Designing a minibinder for a CsoR family transcriptional regulator

How can a small protein grip a helical surface where oily side chains lie among charged ones? Covering leucine, valine and methionine shields them from water, but covering a charge is costly unless it finds a polar partner. This is the problem posed by the target, a CsoR family transcriptional regulator from unclassified Spirochaetota. Every structure and binding outcome here comes from computation, with nothing measured in an experiment.

Target sequence: MAHDEQACTACCRKTERPDELKKALDARLARIEGQARGLRRLIAEDAYCDEVLAQISAARAALGKASLVVLEHHMKHCLIDRVRAGDDDIVEELVVTLGRMI

Starting binder: QNAAELALQIYEEAKKAGFSPRKVEILKLLHEKVKALEAIADDPSPKVVKADGKVIREADEETAKLLAQ

Co-folded model of the target and the binder:
Amino acid sequence: MAHDEQACTACCRKTERPDELKKALDARLARIEGQARGLRRLIAEDAYCDEVLAQISAARAALGKASLVVLEHHMKHCLIDRVRAGDDDIVEELVVTLGRMI
Amino acid sequence: QNAAELALQIYEEAKKAGFSPRKVEILKLLHEKVKALEAIADDPSPKVVKADGKVIREADEETAKLLAQ
């Protein structure tokens, strides 16, 4: 019996994702892990500031793309349908997320 | 297909569905945040910038002119 448990924390909600989407997101995150490891090596080797900042920017861009994939799926497969149904609870759900986005 | 287009569609659909002006304004913010994410995701600089004197050739024209001065 699988169900959302509101009692554990406010963050126990889940989004179901197709396996193909999970694999795509996992691959993107695996690349980002590699980028983070590369940054750790650059710092340990006292790499010139410009190289470090370029790699930070690359990792930020990769996270941005992953964020768009997650958000696009949510908009396409949840938010539009709920808006069309008149379900304006989605707005309160988004407020916290929007405050944390860039 | 475009995340920014989807966010704009959500905003427009909320207006048609009669969401309060405050809630519509919040969904307009979603659209703006998605566009900001797209700008971050499309940043062309990180992979071609070198500290060893290589010029950022993919930088916009204004930035390239400043670097040439």
């Amino acid at each position: 019996m699988a169900h959302d448990e509101q009692a554990c924390t406010a963050c126990c909600r889940k989004t179901e994702r197709p396996d193909e989407l999970k694999k795509a997101l996992d691959a993107r995150l695996a690349r980002i892990e590699g980028q983070a490891r590369g940054l750790r090596r650059l710092i340990a080797e006292d790499a010139y500031c410009d190289e470090v900042l370029a790699q930070i920017s690359a990792a930020r861009a990769a996270l941005g793309k992953a964020s768009l994939v997650v958000l696009e799926h949510h908009m396409k497969h949840c938010l539009i349908d709920r808006v069309r149904a008149g379900d304006d609870d989605i707005v309160e759900e988004l407020v916290v997320t929007l405050g944390r986005m860039i | 297909q475009n995340a920014a287009e989807l966010a704009l569609q959500i905003y427009e659909e909320a207006k048609k569905a009669g969401f309060s002006p405050r809630k519509v304004e919040i969904l307009k913010l979603l659209h703006e945040k998605v566009k900001a994410l797209e700008a971050i995701a499309d940043d062309p600089s990180p992979k071609v910038v070198k500290a060893d004197g290589k010029v950022i050739r993919e930088a916009d024209e204004e930035t390239a002119k400043l670097l040439a001065q």

The starting binder has 69 residues and meets the target mainly through its first two helices and the loop between them. Each design alters the best design so far and is compared with it, and replacements carry forward only where stated.

What does Q9Y, in the binder's first helix, do?

Result: It performs about the same in silico. Glutamine only grazes target I80 and R84, whereas tyrosine lies against both and hydrogen-bonds to R84. Binder E13 meanwhile loses its contact and salt bridge with that arginine, so one interaction may simply be traded for another.

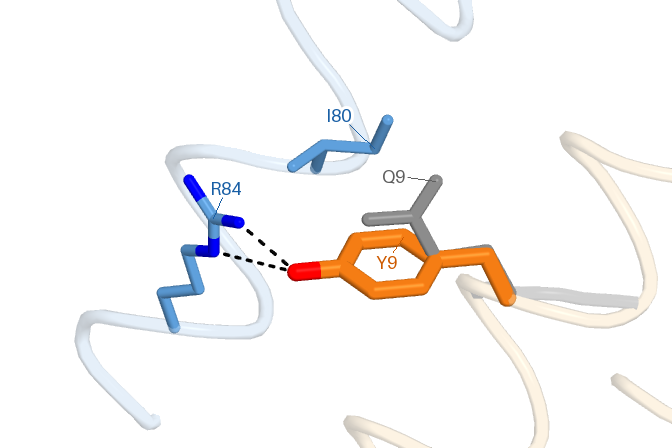
Q9Y beside target I80 and R84, with the old side chain gray, the new one orange and target residues blue. Only one of the repeated predictions is pictured each time, with dashes for its possible hydrogen bonds; only those that persist from model to model count as bonds in the text.

How does A51G, in the third helix, fare?

Result: Predicted binding is essentially unchanged. Neither alanine nor glycine keeps up a contact with the target, and a new one between binder L37 and target G64 brings no evident benefit.

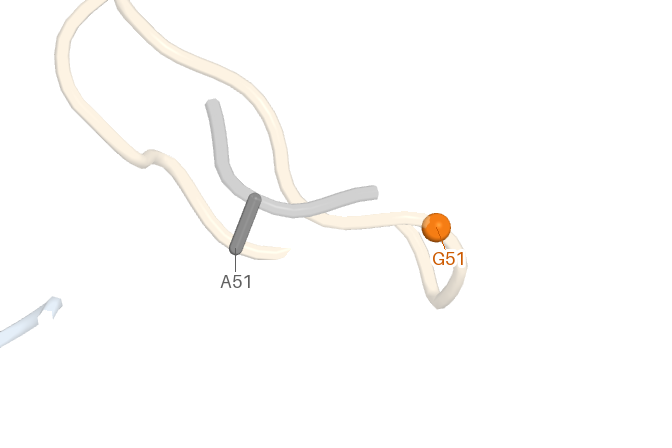
A51G, with the old binder overlaid on the new pose and no target residue near enough to draw.

What follows from A17L, in the first helix?

Result: The design holds level in silico. Alanine merely brushes target V83, while the longer leucine rests against V83 and R84. Binder I26 also gains target E92, but binder L6 and E13 lose packing with target E72 and R84, respectively, which may cancel the gains.

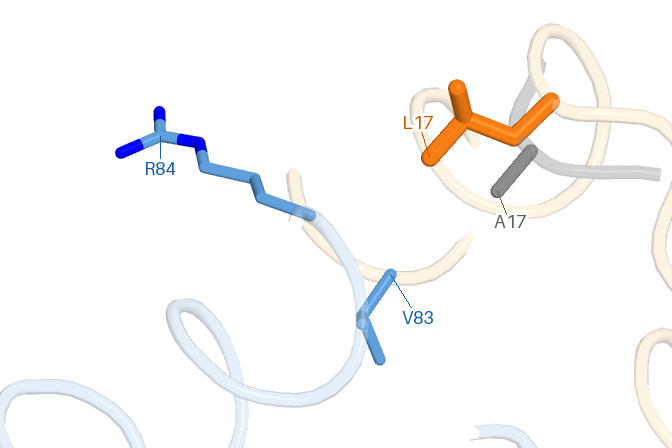
A17L with target V83 and R84.

What is the effect of A7M, also in the first helix?

Result: A7M is predicted to boost binding and becomes the best design so far. Alanine hardly reaches target M75, but methionine presses against both M75 and L94. Its flexible, nonpolar chain plausibly fills space left open between these hydrophobic residues.

The binder also settles differently. Its A3 backbone hydrogen-bonds to target E72, and its F19 and L30 gain target D87 and L94, respectively. Binder I26 leaves target V95, and binder K33 loses its hydrogen bonds to the target backbone.

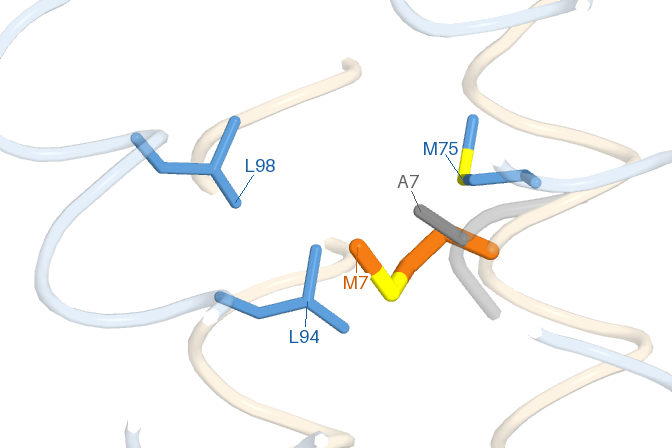
A7M with target M75, L94 and L98.

How does F19S/A41K, changing the first loop and second helix, compare?

Result: It underperforms by a wide margin in silico. Binder F19 nestles among target V83, G86, D87, D88, I90 and V91, whereas serine offers only a hydrogen bond to D88. Binder A41 touches target K65, but its lysine replacement finds no lasting partner.

The binder moves, gaining a salt bridge from its R22 to target E92 while its M7 loses target L94. Removing the aromatic ring is a plausible cause of the decline, though this pair cannot separate the two replacements.

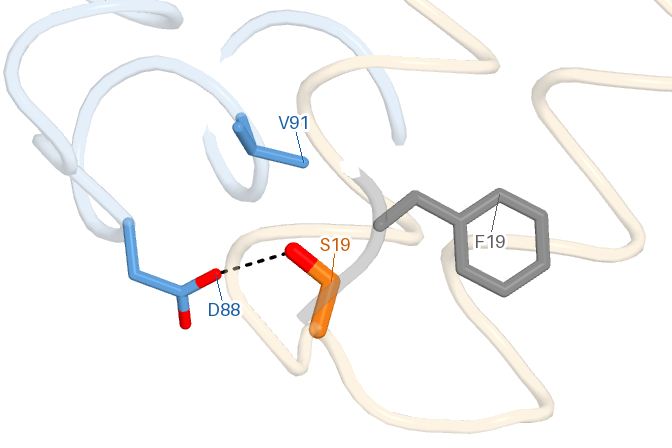
F19S with target D88 and V91, the old binder overlaid on the new pose.

What does N2S, near the binder's amino terminus, do?

Result: It leaves predicted binding about where it was. Asparagine and serine both just skim target E72, so swapping these small polar residues changes little.

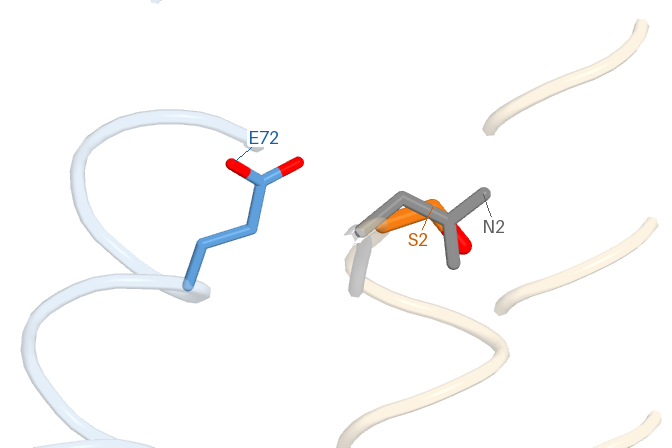
N2S beside target E72.

What happens with F19K, in the first loop?

Result: Predicted binding is sharply diminished. Lysine forms a salt bridge with target D88 and hydrogen-bonds to the backbone of G86 and D87, but the ring's packing against V83, I90 and V91 disappears.

This replacement isolates position 19. Together with the serine design, it suggests that polar bonds, which must compete with water, are a poor substitute for burying a hydrophobic ring here.

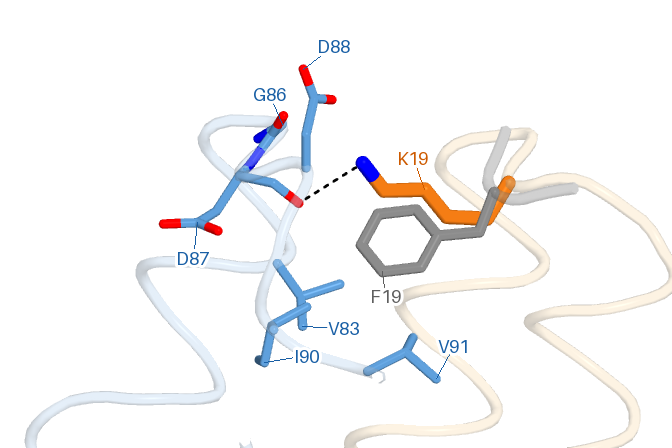
F19K with target V83, G86, D87, D88, I90 and V91.

How does K50I, in the third helix, fare?

Result: There is no appreciable change in silico. Neither lysine nor isoleucine engages the target consistently, so the added hydrophobicity probably has nothing to cover. Binder A41 picks up target G64 to little effect.

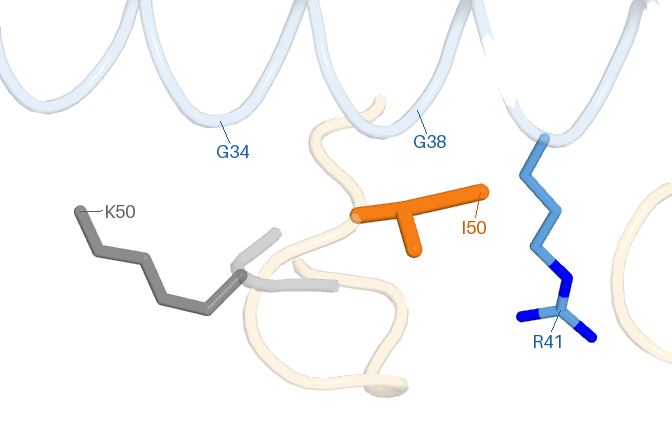
K50I with target G34, G38 and R41, the old binder overlaid on the new pose.

What about D52G, in the same helix?

Result: This design outperforms the best design so far in silico and takes its place, with M7 retained. Neither aspartate nor glycine has a persistent target contact, so local contacts do not explain the gain.

Elsewhere, binder T63 and L67 now lean against target V95, and binder K33 regains a hydrogen bond to the backbone of target L98. Glycine's flexibility may let the third helix settle closer, although that is only an inference.

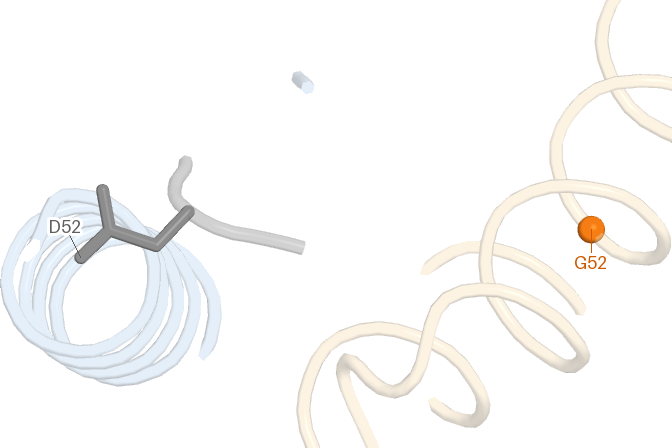
D52G, with the old binder overlaid on the new pose and no target residue within drawing range.

What does E13Q, in the first helix, do?

Result: Predicted binding stays much the same. Glutamine still lies against target R84 but, being uncharged, cannot keep glutamate's salt bridge. That charge pair therefore seems to contribute little.

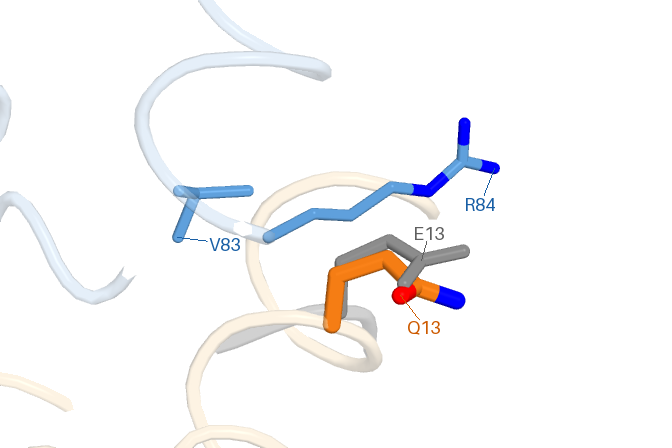
E13Q with target V83 and R84.

How does A17F, one turn further along, compare?

Result: A17F is predicted to diminish binding. Alanine's faint touch on target V83 gives way to a ring against R84, while binder T63 and L67 both lose target V95. Leucine was tolerated here in an earlier background, so the difficulty may be the bulkier, rigid ring disturbing the fit elsewhere.

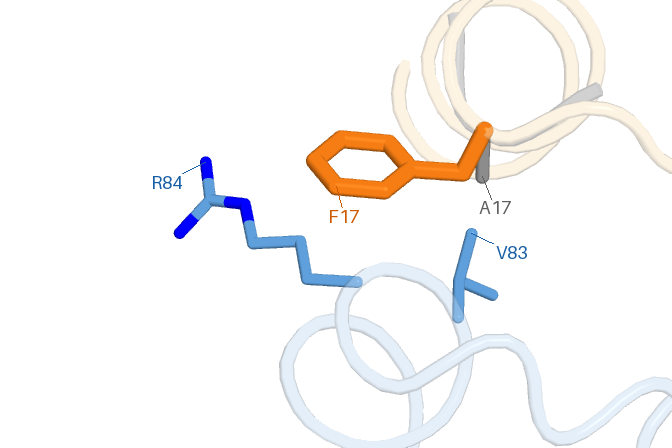
A17F with target V83 and R84.

What follows from L37W/E38A, in the second helix?

Result: The pair comes out roughly even in silico. Binder L37 contacts target M101 and I102, while tryptophan keeps I102 and exchanges M101 for G64 and L68. At position 38, alanine removes a negative charge near target E72 but gives up most of glutamate's contact with L68.

Binder K33 and I56 gain target I102, while K33 loses target L98 and binder A41 loses target K65. Gains and losses may balance, and neither replacement can be judged alone.

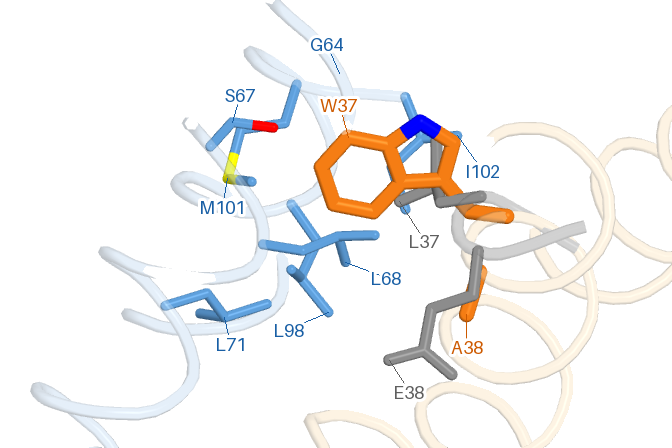
L37W/E38A with target G64, S67, L68, L71, L98, M101 and I102.

What is the effect of E13I/L30W, spanning the first two helices?

Result: A large drop in binding is predicted. Isoleucine at 13 touches target V83 and R84 but forfeits the salt bridge. Binder L30 fits against target L94, V95 and L98, whereas tryptophan loses L94 and extends to G99 and I102. Binder I10 also loses target L79, and binder K33 slips from target L98 to I102.

Since E13Q tolerates losing the salt bridge, an oversized tryptophan is a reasonable suspect, but isoleucine could also be responsible.

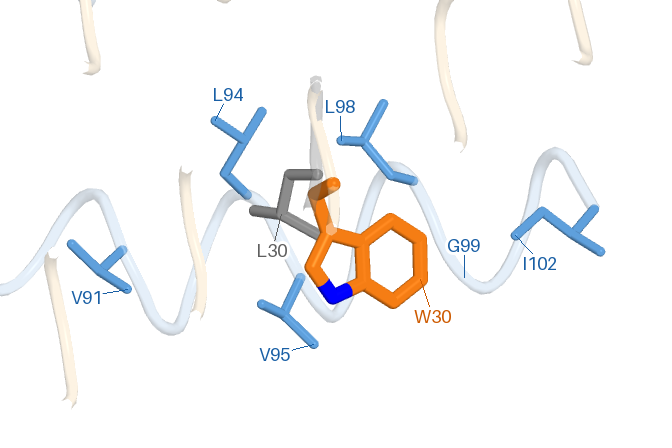
L30W with target V91, L94, V95, L98, G99 and I102.

How does L67M, in the third helix, fare?

Result: It is on a par in silico with the best design so far. Leucine contacts target E92 and V95, and methionine keeps only E92. This position near the binder's end appears forgiving.

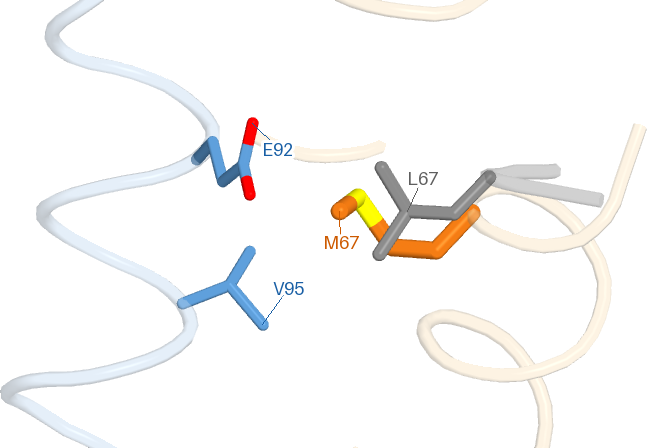
L67M with target E92 and V95.

What happens with K33I/T63V, in the second and third helices?

Result: The pair is predicted to boost binding and is carried forward. Binder K33 lies against target L98 and hydrogen-bonds to its backbone, whereas isoleucine only grazes target I102. Valine at 63 keeps threonine's contact with target V95, with a methyl in place of the hydroxyl. Binder I56 and D60 also come to rest against target I102.

A less polar surface may suit this hydrophobic stretch and let the third helix approach, but the credit belongs to the pair.

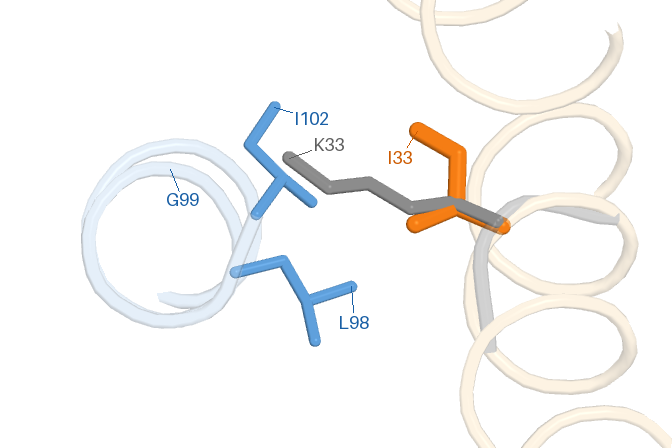
K33I with target L98, G99 and I102.

What does L27I/D60G, also in the second and third helices, do?

Result: Predicted binding shows little movement. Isoleucine at 27 preserves leucine's hydrophobic contact with target V91. Glycine at 60 drops aspartate's contact with target I102, which binder L37 also loses, apparently at little net cost.

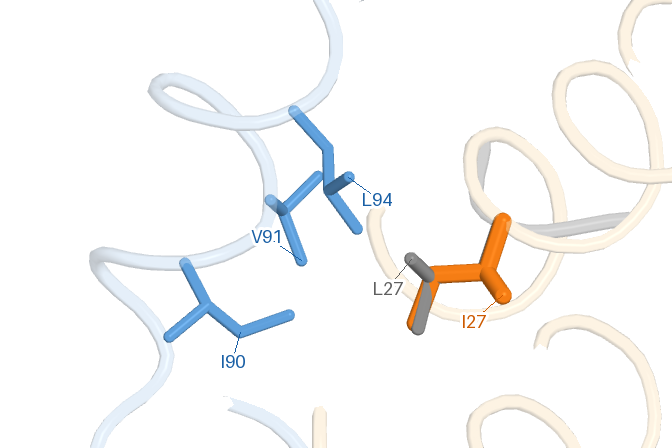
L27I with target I90, V91 and L94.

The best design overall carries A7M/K33I/D52G/T63V. It far outperforms the starting binder in silico, and its interface is predicted with confidence.

Final binder: QNAAELMLQIYEEAKKAGFSPRKVEILKLLHEIVKALEAIADDPSPKVVKAGGKVIREADEEVAKLLAQ

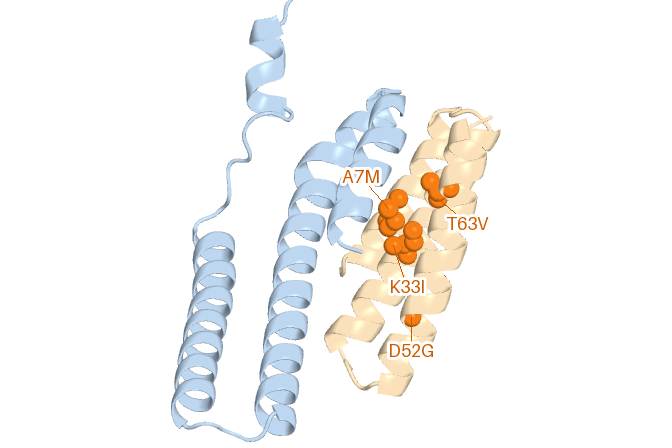
The final complex, with the target pale blue, the binder pale orange and side chains that differ from the start as orange spheres.

For this target, the predictions favor well-fitted hydrophobic coverage. Binder position 19 is best served, among the residues tried, by phenylalanine against target V83, I90 and V91, and position 7 by a long nonpolar side chain reaching target M75 and L94. Binder L6 and I10 cover the target's M75 to I80 region, I26 and L27 meet target V91, and L30 spans target L94, V95 and L98. Glycine at binder position 52 and the I33/V63 pair are also favored, accompanying third-helix contacts with target V95 and I102.

Binder E13 and K23 form salt bridges with target R84 and D88, though the charge at 13 appears dispensable. The predictions argue against polar or charged residues at binder position 19, phenylalanine at 17, and isoleucine at 13 combined with tryptophan at 30. Extra bulk or polar bonds seem to offer little when they displace packing that already fits.